Side-chain replacements in a minibinder against ComEA

The target was competence protein ComEA from Aliidiomarina, or possibly one domain of it. Its sequence was: MFKKTLLFASLISPLALASPPQVYAAELPTKPVASDMKQAQETININTATVEELAASLKGVGMSRARAIVELRERLGGFSDIDQLLEVRGLGVRTLDANRDRIRL

The site comprised two glycine-containing loops and the adjoining helices, rich in basic side chains. The starting design, a 77-residue minibinder with three helices, was: SEEEIREELNKILKQGFEDLLYFQSLVGDDSPDVDILFHYFNKSDRLFRKKDYEESIKVIIIFYILLFIFFFSFFNQ

The modelled interface centred on target residues Lys59 to Arg65 and Arg89 to Ala98. All structures and outcomes were computed, and none was measured experimentally. Each trial was made from and compared with the best design so far, and replacements were carried forward only where stated.

Trial 1, Phe38Leu/Arg49His, greatly reduced predicted binding. In binder helix 2, Phe38 had rested against target Arg65 and Gly90, while Arg49 had touched target Val93 and formed a salt bridge with Asp97. The variant could not be placed reliably, so its contacts were unknown.

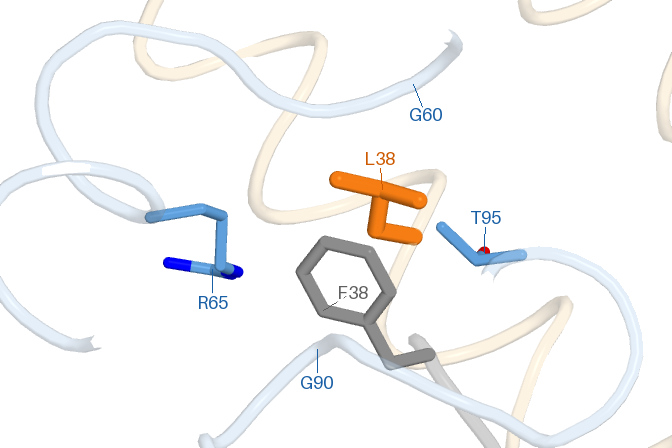
Phe38Leu is shown near target Arg65 and Gly90, with the old side chain gray, the new one orange and target residues blue. Each close-up shows one of several predicted models, with close polar atoms joined by dashes; the text counts only contacts that most of the models share.

In trial 2, Gln24Asn/Phe38Leu gave a far poorer predicted binder, with no dependable pose. Gln24, in binder helix 1, had hydrogen-bonded to target Arg65 and the Gly60 backbone. Both smaller side chains may have lacked reach, although leucine at position 38 was never tested alone.

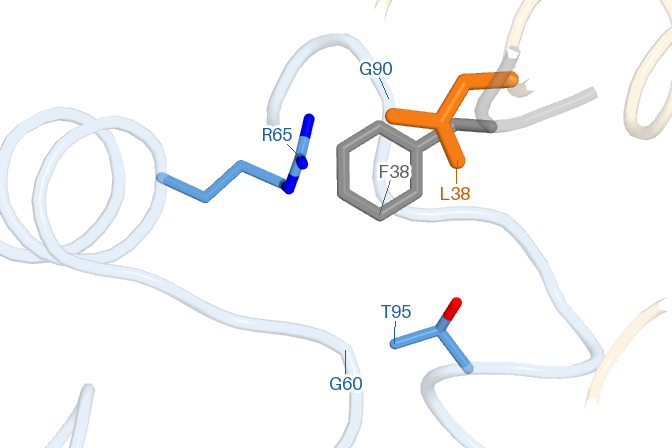
Phe38Leu is shown with target Gly60, Arg65, Gly90 and Thr95.

Leu13Glu/Asn42His, in trial 3, came out far behind in the prediction. Binder Leu13 had only grazed target Arg94, whereas binder Asn42 had hydrogen-bonded to the target Gly90 backbone. No reliable complex emerged, but a histidine ring may have fitted that loop less well than a small amide.

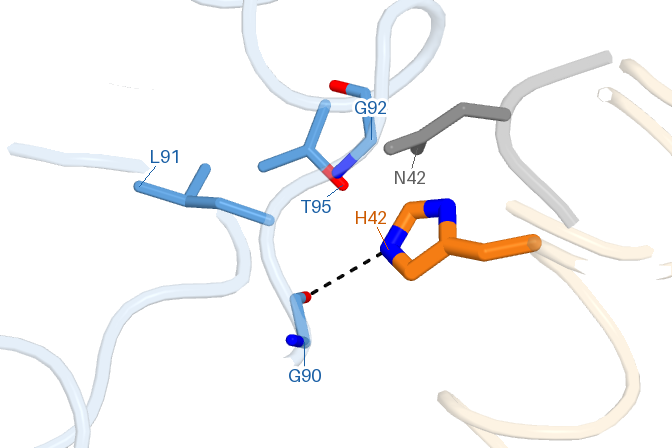
Asn42His is shown beside target Gly90, Leu91 and Gly92.

Trial 4 introduced Lys14Asp/Gly16Ala/Arg46Leu, and predicted binding improved. In binder helix 1, a lysine that had brushed target Arg94 gave way to an aspartate that formed a salt bridge with it. Binder Leu13 also settled against that arginine, and Ile5 against target Phe2. Charge reversal was a plausible cause, although positions 16 and 46, without steady target contacts, could have acted through the fold. All three replacements were carried forward.

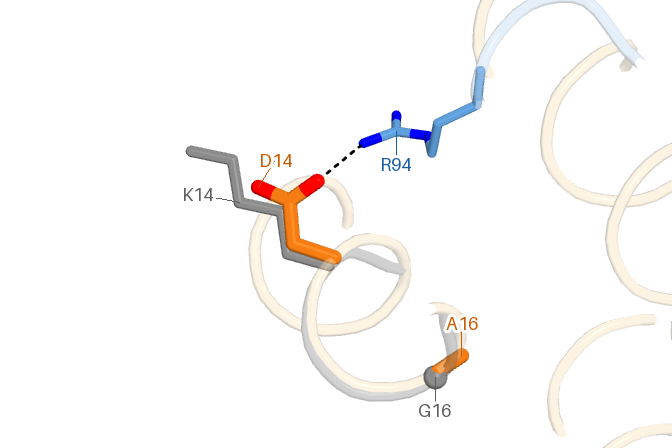
Lys14Asp and Gly16Ala are shown with target Arg94, the old binder laid onto the new pose.

With Tyr22Phe/Asp29Glu/Asp35Lys, the trial 5 variant was predicted to bind much more weakly. Glu29 preserved the binder loop's contacts, but position 22 lost target Leu17 and position 35 lost its salt bridge to target Arg65. A lysine near that arginine probably turned attraction into repulsion.

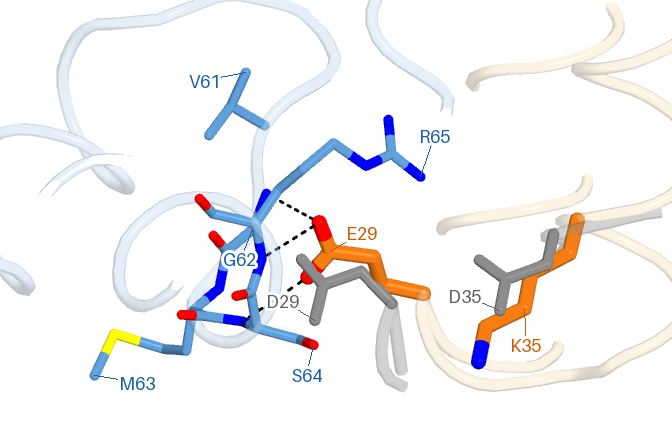
Asp29Glu and Asp35Lys are shown with target Val61 through Arg65.

Trial 6, Ile61Leu/Phe71Met, yielded a better predicted binder. In binder helix 3, position 61 moved from target Thr5 to Phe8 and Ala9, perhaps a better hydrophobic fit, while position 71 had no lasting contact before or after. Both replacements were kept.

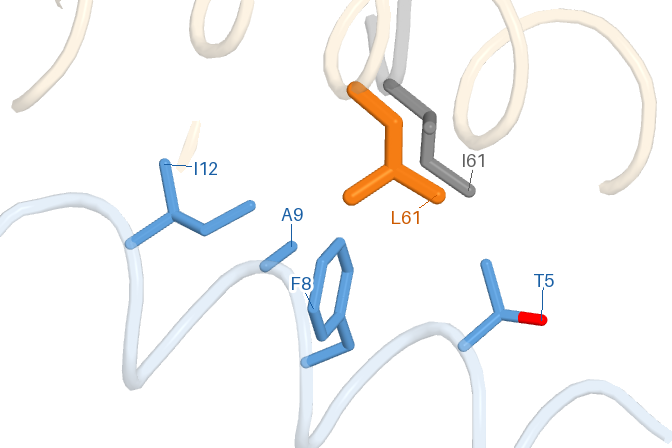
Ile61Leu is shown with target Thr5, Phe8, Ala9 and Ile12.

In trial 7, Asn10Ala/Asn42Ala was predicted to be very harmful, and the binder's placement became uncertain. Its Asn10 had hydrogen-bonded to target Arg94, and its Asn42 to the target Gly90 backbone. Alanine side chains cannot form such bonds, which likely explained the loss.

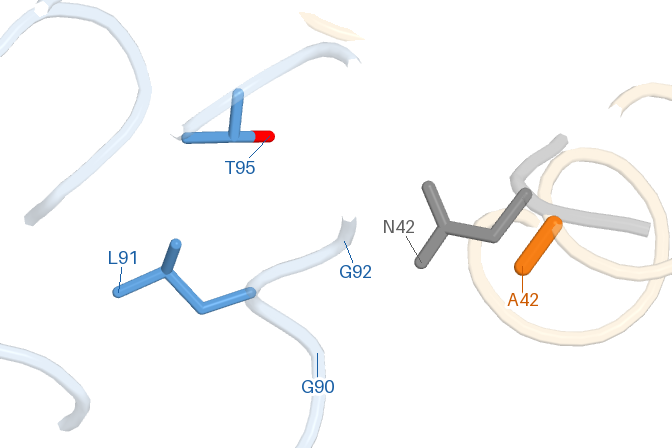
Asn42Ala is shown beside target Gly90, Leu91 and Gly92.

Leu13Tyr/Leu61Val sharply reduced predicted binding in trial 8. Binder Tyr13 still lay against target Arg94, but the shorter Val61 scarcely reached target Phe8. The binder shifted, and its Asp29 lost packing against target Arg65. Either size change could have disturbed the fit.

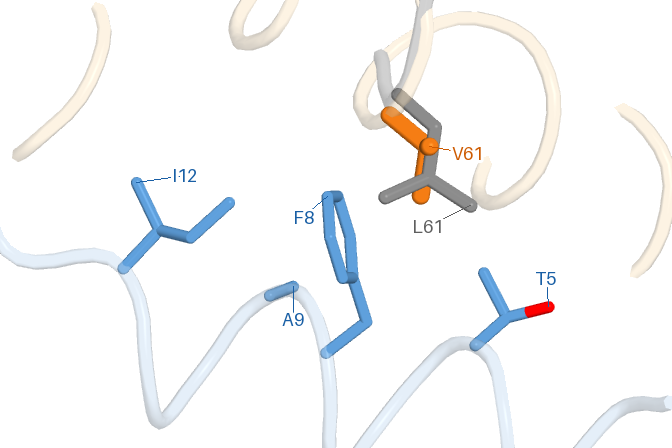
Leu61Val is shown with target Thr5, Phe8, Ala9 and Ile12.

Trial 9, Tyr64Phe/Phe68Val, left predicted binding essentially unchanged. Both positions in binder helix 3 traded contact with target Ile12 for Pro14, which Phe64 met closely and Val68 only faintly. This part of the binder appeared tolerant, but the pair was not retained.

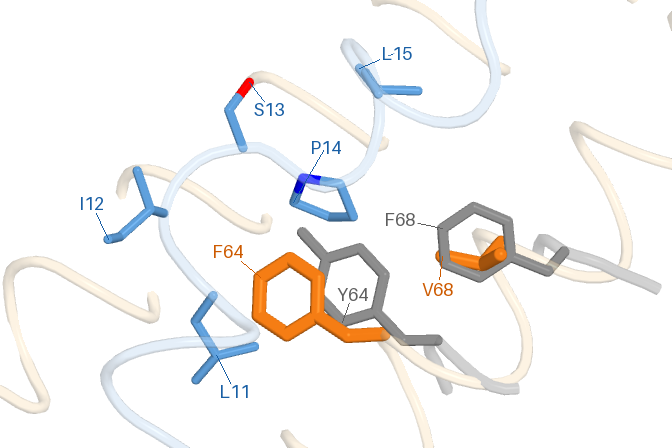
Tyr64Phe and Phe68Val are shown with target Leu11 through Leu15.

Asp45Leu/Arg49Pro made a far poorer predicted binder in trial 10, with no trustworthy pose. Binder Asp45 and Arg49 had formed salt bridges with target Arg94 and Asp97, respectively. Both charges were removed, and proline may also have distorted helix 2.

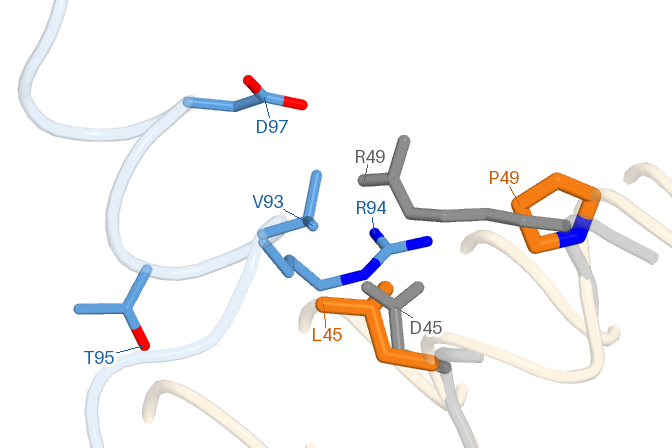
Asp45Leu and Arg49Pro are shown with target Arg94 and Asp97, the variant laid onto the earlier design's pose.

In trial 11, Leu21Met/Asp35Glu/Arg49Lys came out far behind in the prediction. Binder Met21 added contact with target Gly60, but Glu35 lost the salt bridges to target Arg65 and Arg89, and Lys49 lost that to target Asp97. Binder Gln24 and Asp29 also lost interactions with target Arg65. Preserving charge without preserving geometry seemed insufficient.

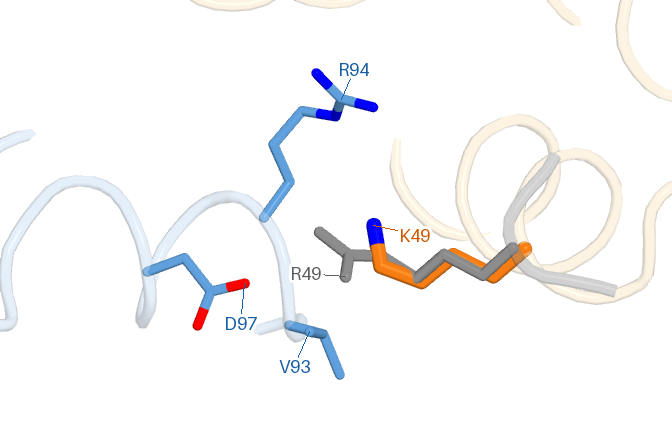
Arg49Lys is shown with target Val93, Arg94 and Asp97.

Trial 12, Asp14Ser/Leu61Ile/Met71Phe, reduced predicted binding. Binder Ser14 offered target Arg94 a hydrogen bond in place of a salt bridge, and binder Leu13 and Asp45 each lost an interaction with that arginine. The other replacements reversed trial 6, leaving Ile61 just brushing target Thr5, so the cost of the lost charge could not be isolated.

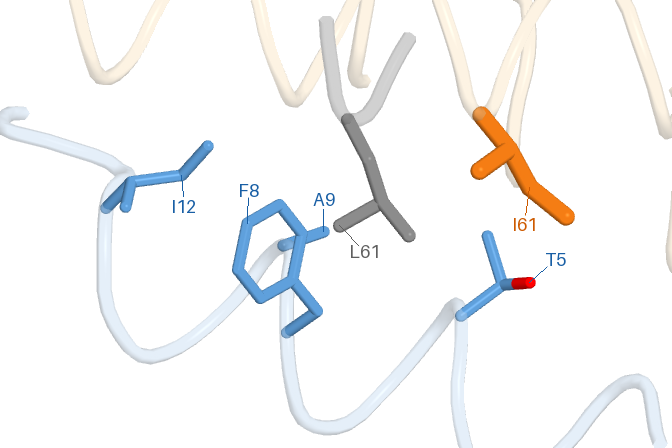
Leu61Ile is shown with target Thr5, Phe8, Ala9 and Ile12.

The Asp19His/Phe38Gln/Phe48Trp variant of trial 13 was predicted to bind far more weakly. Binder Gln38 gained a hydrogen bond to the target Gly90 backbone but no longer lay against Arg65. The pose moved, and binder Asp29 lost its salt bridge to that arginine. The binder's His19 and Trp48 made only marginal contacts, suggesting that the missing ring at position 38 mattered.

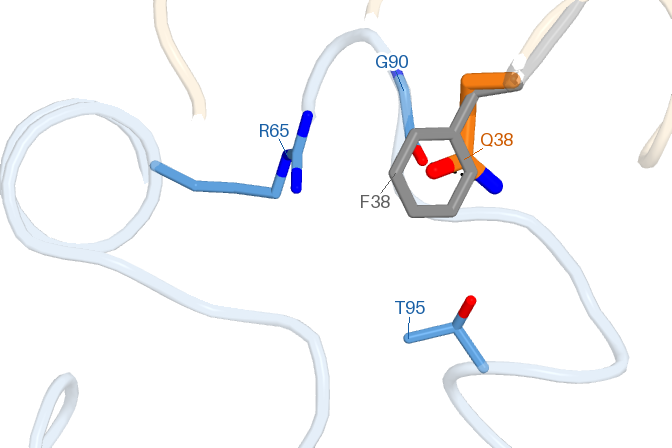
Phe38Gln is shown with target Arg65, Gly90 and Thr95, the old binder laid onto the new pose.

In trial 14, Phe17Gly/Asp30Ser/Phe41Tyr was predicted to be very harmful and gave no reliable complex. Binder Phe17 had covered target Lys59, Thr95 and Ala98, Phe41 had leaned on target Arg94, and Asp30 had grazed target Ser64. Glycine plausibly both left a gap and loosened helix 1, though the other replacements may have contributed.

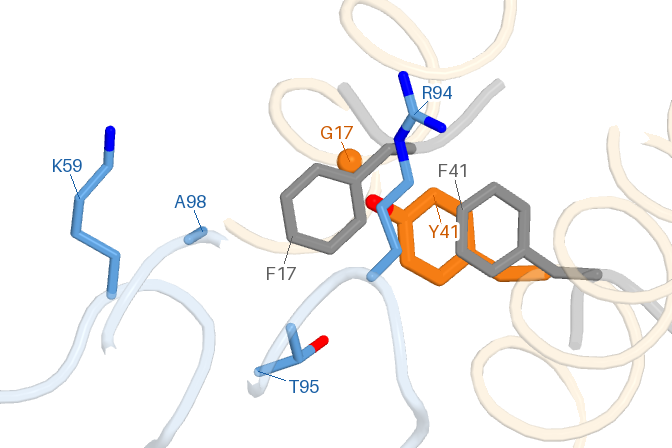
Phe41Tyr and Phe17Gly are shown with target Lys59, Arg94, Thr95 and Ala98.

Trial 15 made Glu18Asp/Asp29Asn, and predicted binding was greatly reduced. The shorter binder Asp18 no longer reached target Lys59. Neutral Asn29 still touched target Gly62 but lost the backbone hydrogen bonds and the salt bridge to target Arg65, and the binder shifted. Both acid length and charge may have mattered.

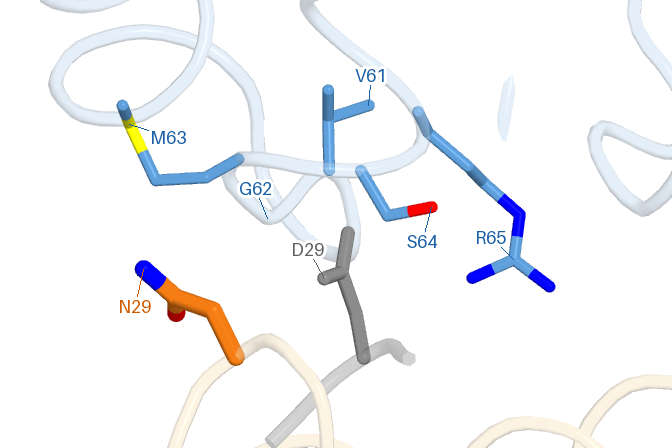
Asp29Asn is shown with target Val61 through Arg65.

Ile5Arg/Asp45Thr, in trial 16, produced a much poorer predicted binder. Binder position 5 lost hydrophobic contact with target Phe2 and Leu6. Thr45 still touched target Arg94, but without the aspartate's salt bridge or backbone hydrogen bond. A new backbone hydrogen bond between binder Asn10 and that arginine apparently did not compensate.

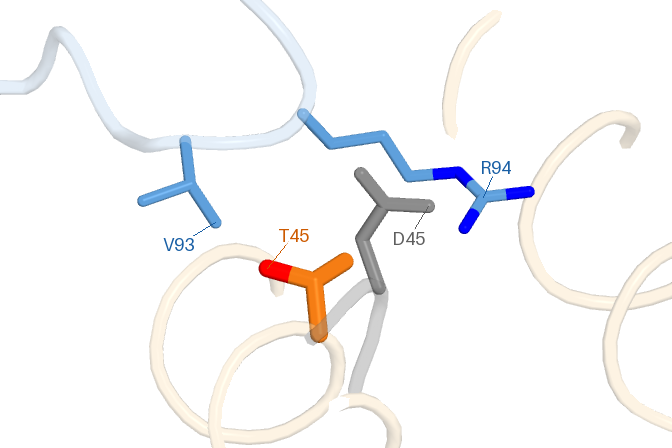
Asp45Thr is shown with target Val93 and Arg94.

In trial 17, Phe17Tyr/Asp29Ile fell far behind in the prediction, and its pose was unresolved. Isoleucine could not reproduce the hydrogen bonds from binder Asp29 to the backbone of target Gly62, Ser64 and Arg65, or its charge pairing. The added hydroxyl at binder position 17 may also have fitted poorly.

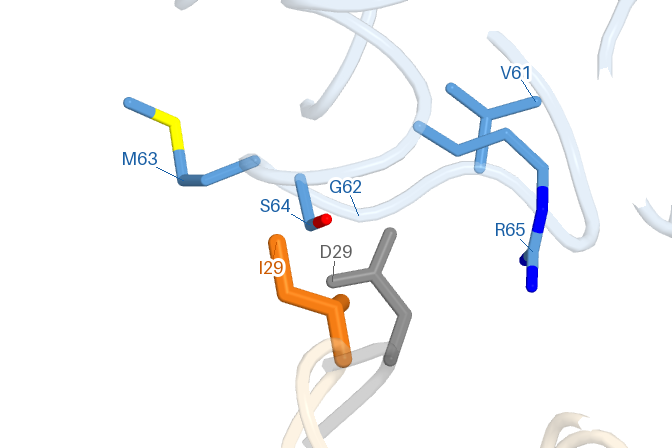
Asp29Ile is shown with target Val61 through Arg65, the variant laid onto the earlier design's pose.

Trial 18, Asp29Glu/Glu54Lys, was predicted to be harmful. Binder Glu29 kept the aspartate's contacts and added a hydrogen bond to the target Met63 backbone. However, binder Asp35 lost its salt bridge to target Arg65, and position 54 lost target Phe2. The longer acid may have disturbed the neighbouring charge pairing.

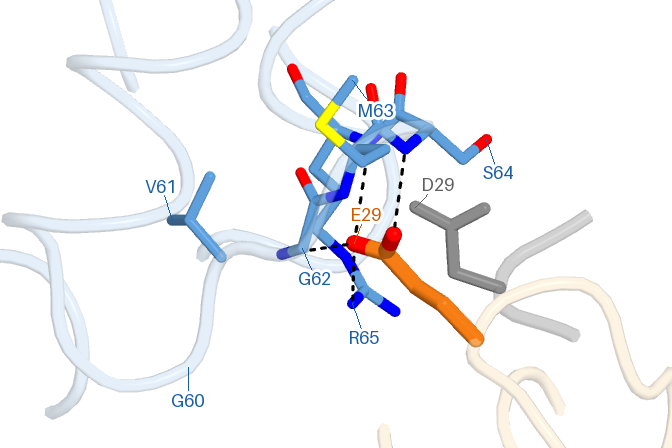
Asp29Glu is shown with target Gly60 through Arg65.

With Leu21Val/Glu54Ile, the trial 19 variant was predicted to bind more tightly. Binder Val21 stayed against target Lys59, while Ile54 made no steady contact. The pose shifted, bringing binder Phe17, Gln24 and Phe38 against target Gly60, although Gln24 lost its hydrogen bond to target Arg65. The smaller valine may have allowed a closer approach, but neither replacement was tested alone. Both were kept.

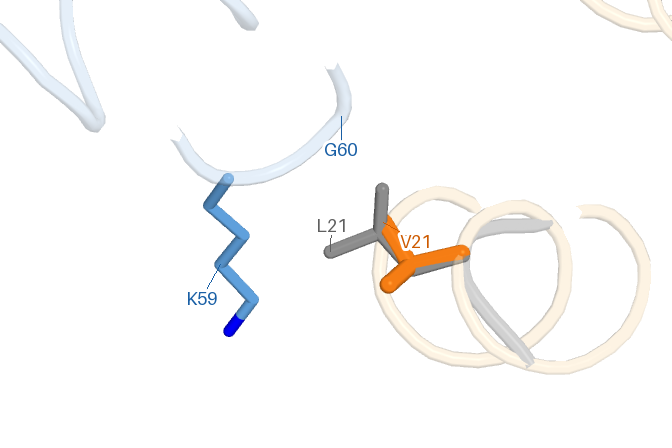
Leu21Val is shown with target Lys59 and Gly60, the old binder laid onto the new pose.

The best design overall carried Lys14Asp/Gly16Ala/Leu21Val/Arg46Leu/Glu54Ile/Ile61Leu/Phe71Met. It was a far better predicted binder than the start, with a confidently modelled interface. Its sequence was: SEEEIREELNKILDQAFEDLVYFQSLVGDDSPDVDILFHYFNKSDLLFRKKDYIESIKVILIFYILLFIFMFSFFNQ

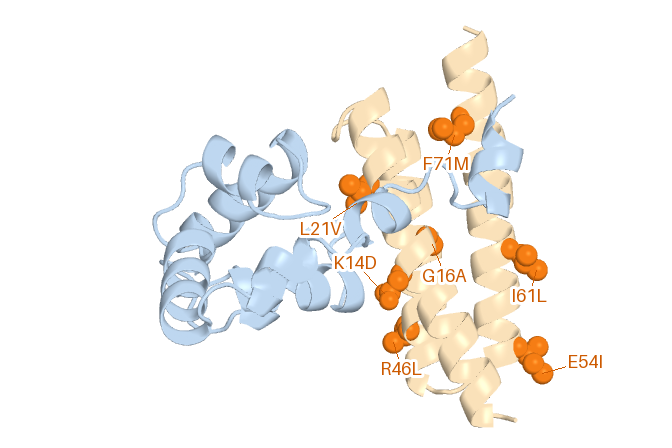
The final complex is shown with the target pale blue, the binder pale orange and side chains differing from the start as orange spheres.

Because replacements were always combined, the preferences of single positions remained inferences. The predictions favored precisely placed binder acids facing the target's basic residues: Asp14 and Asp45 at target Arg94, Glu18 at target Lys59, Asp35 at target Arg65 and Arg89, and Asp29 at target Arg65 and the backbone preceding it. They also favored binder Arg49 opposite target Asp97, and the binder amides Asn10, Gln24 and Asn42 as hydrogen-bond partners for target Arg94, Gly60 and Gly90, respectively.

For packing, the predictions favored phenylalanine at binder positions 17, 38 and 41, leucine at 13 and a compact valine at 21. Helix 3 contacts were more variable, with leucine apparently preferred at 61 and some latitude at 64 and 68. The predictions argued against neutralizing or reversing the acids at the site, removing the central aromatic rings, or placing glycine or proline in the contacting helices. Even charge-preserving changes of length at binder positions 18, 29, 35 and 49 appeared only in poorer predicted binders.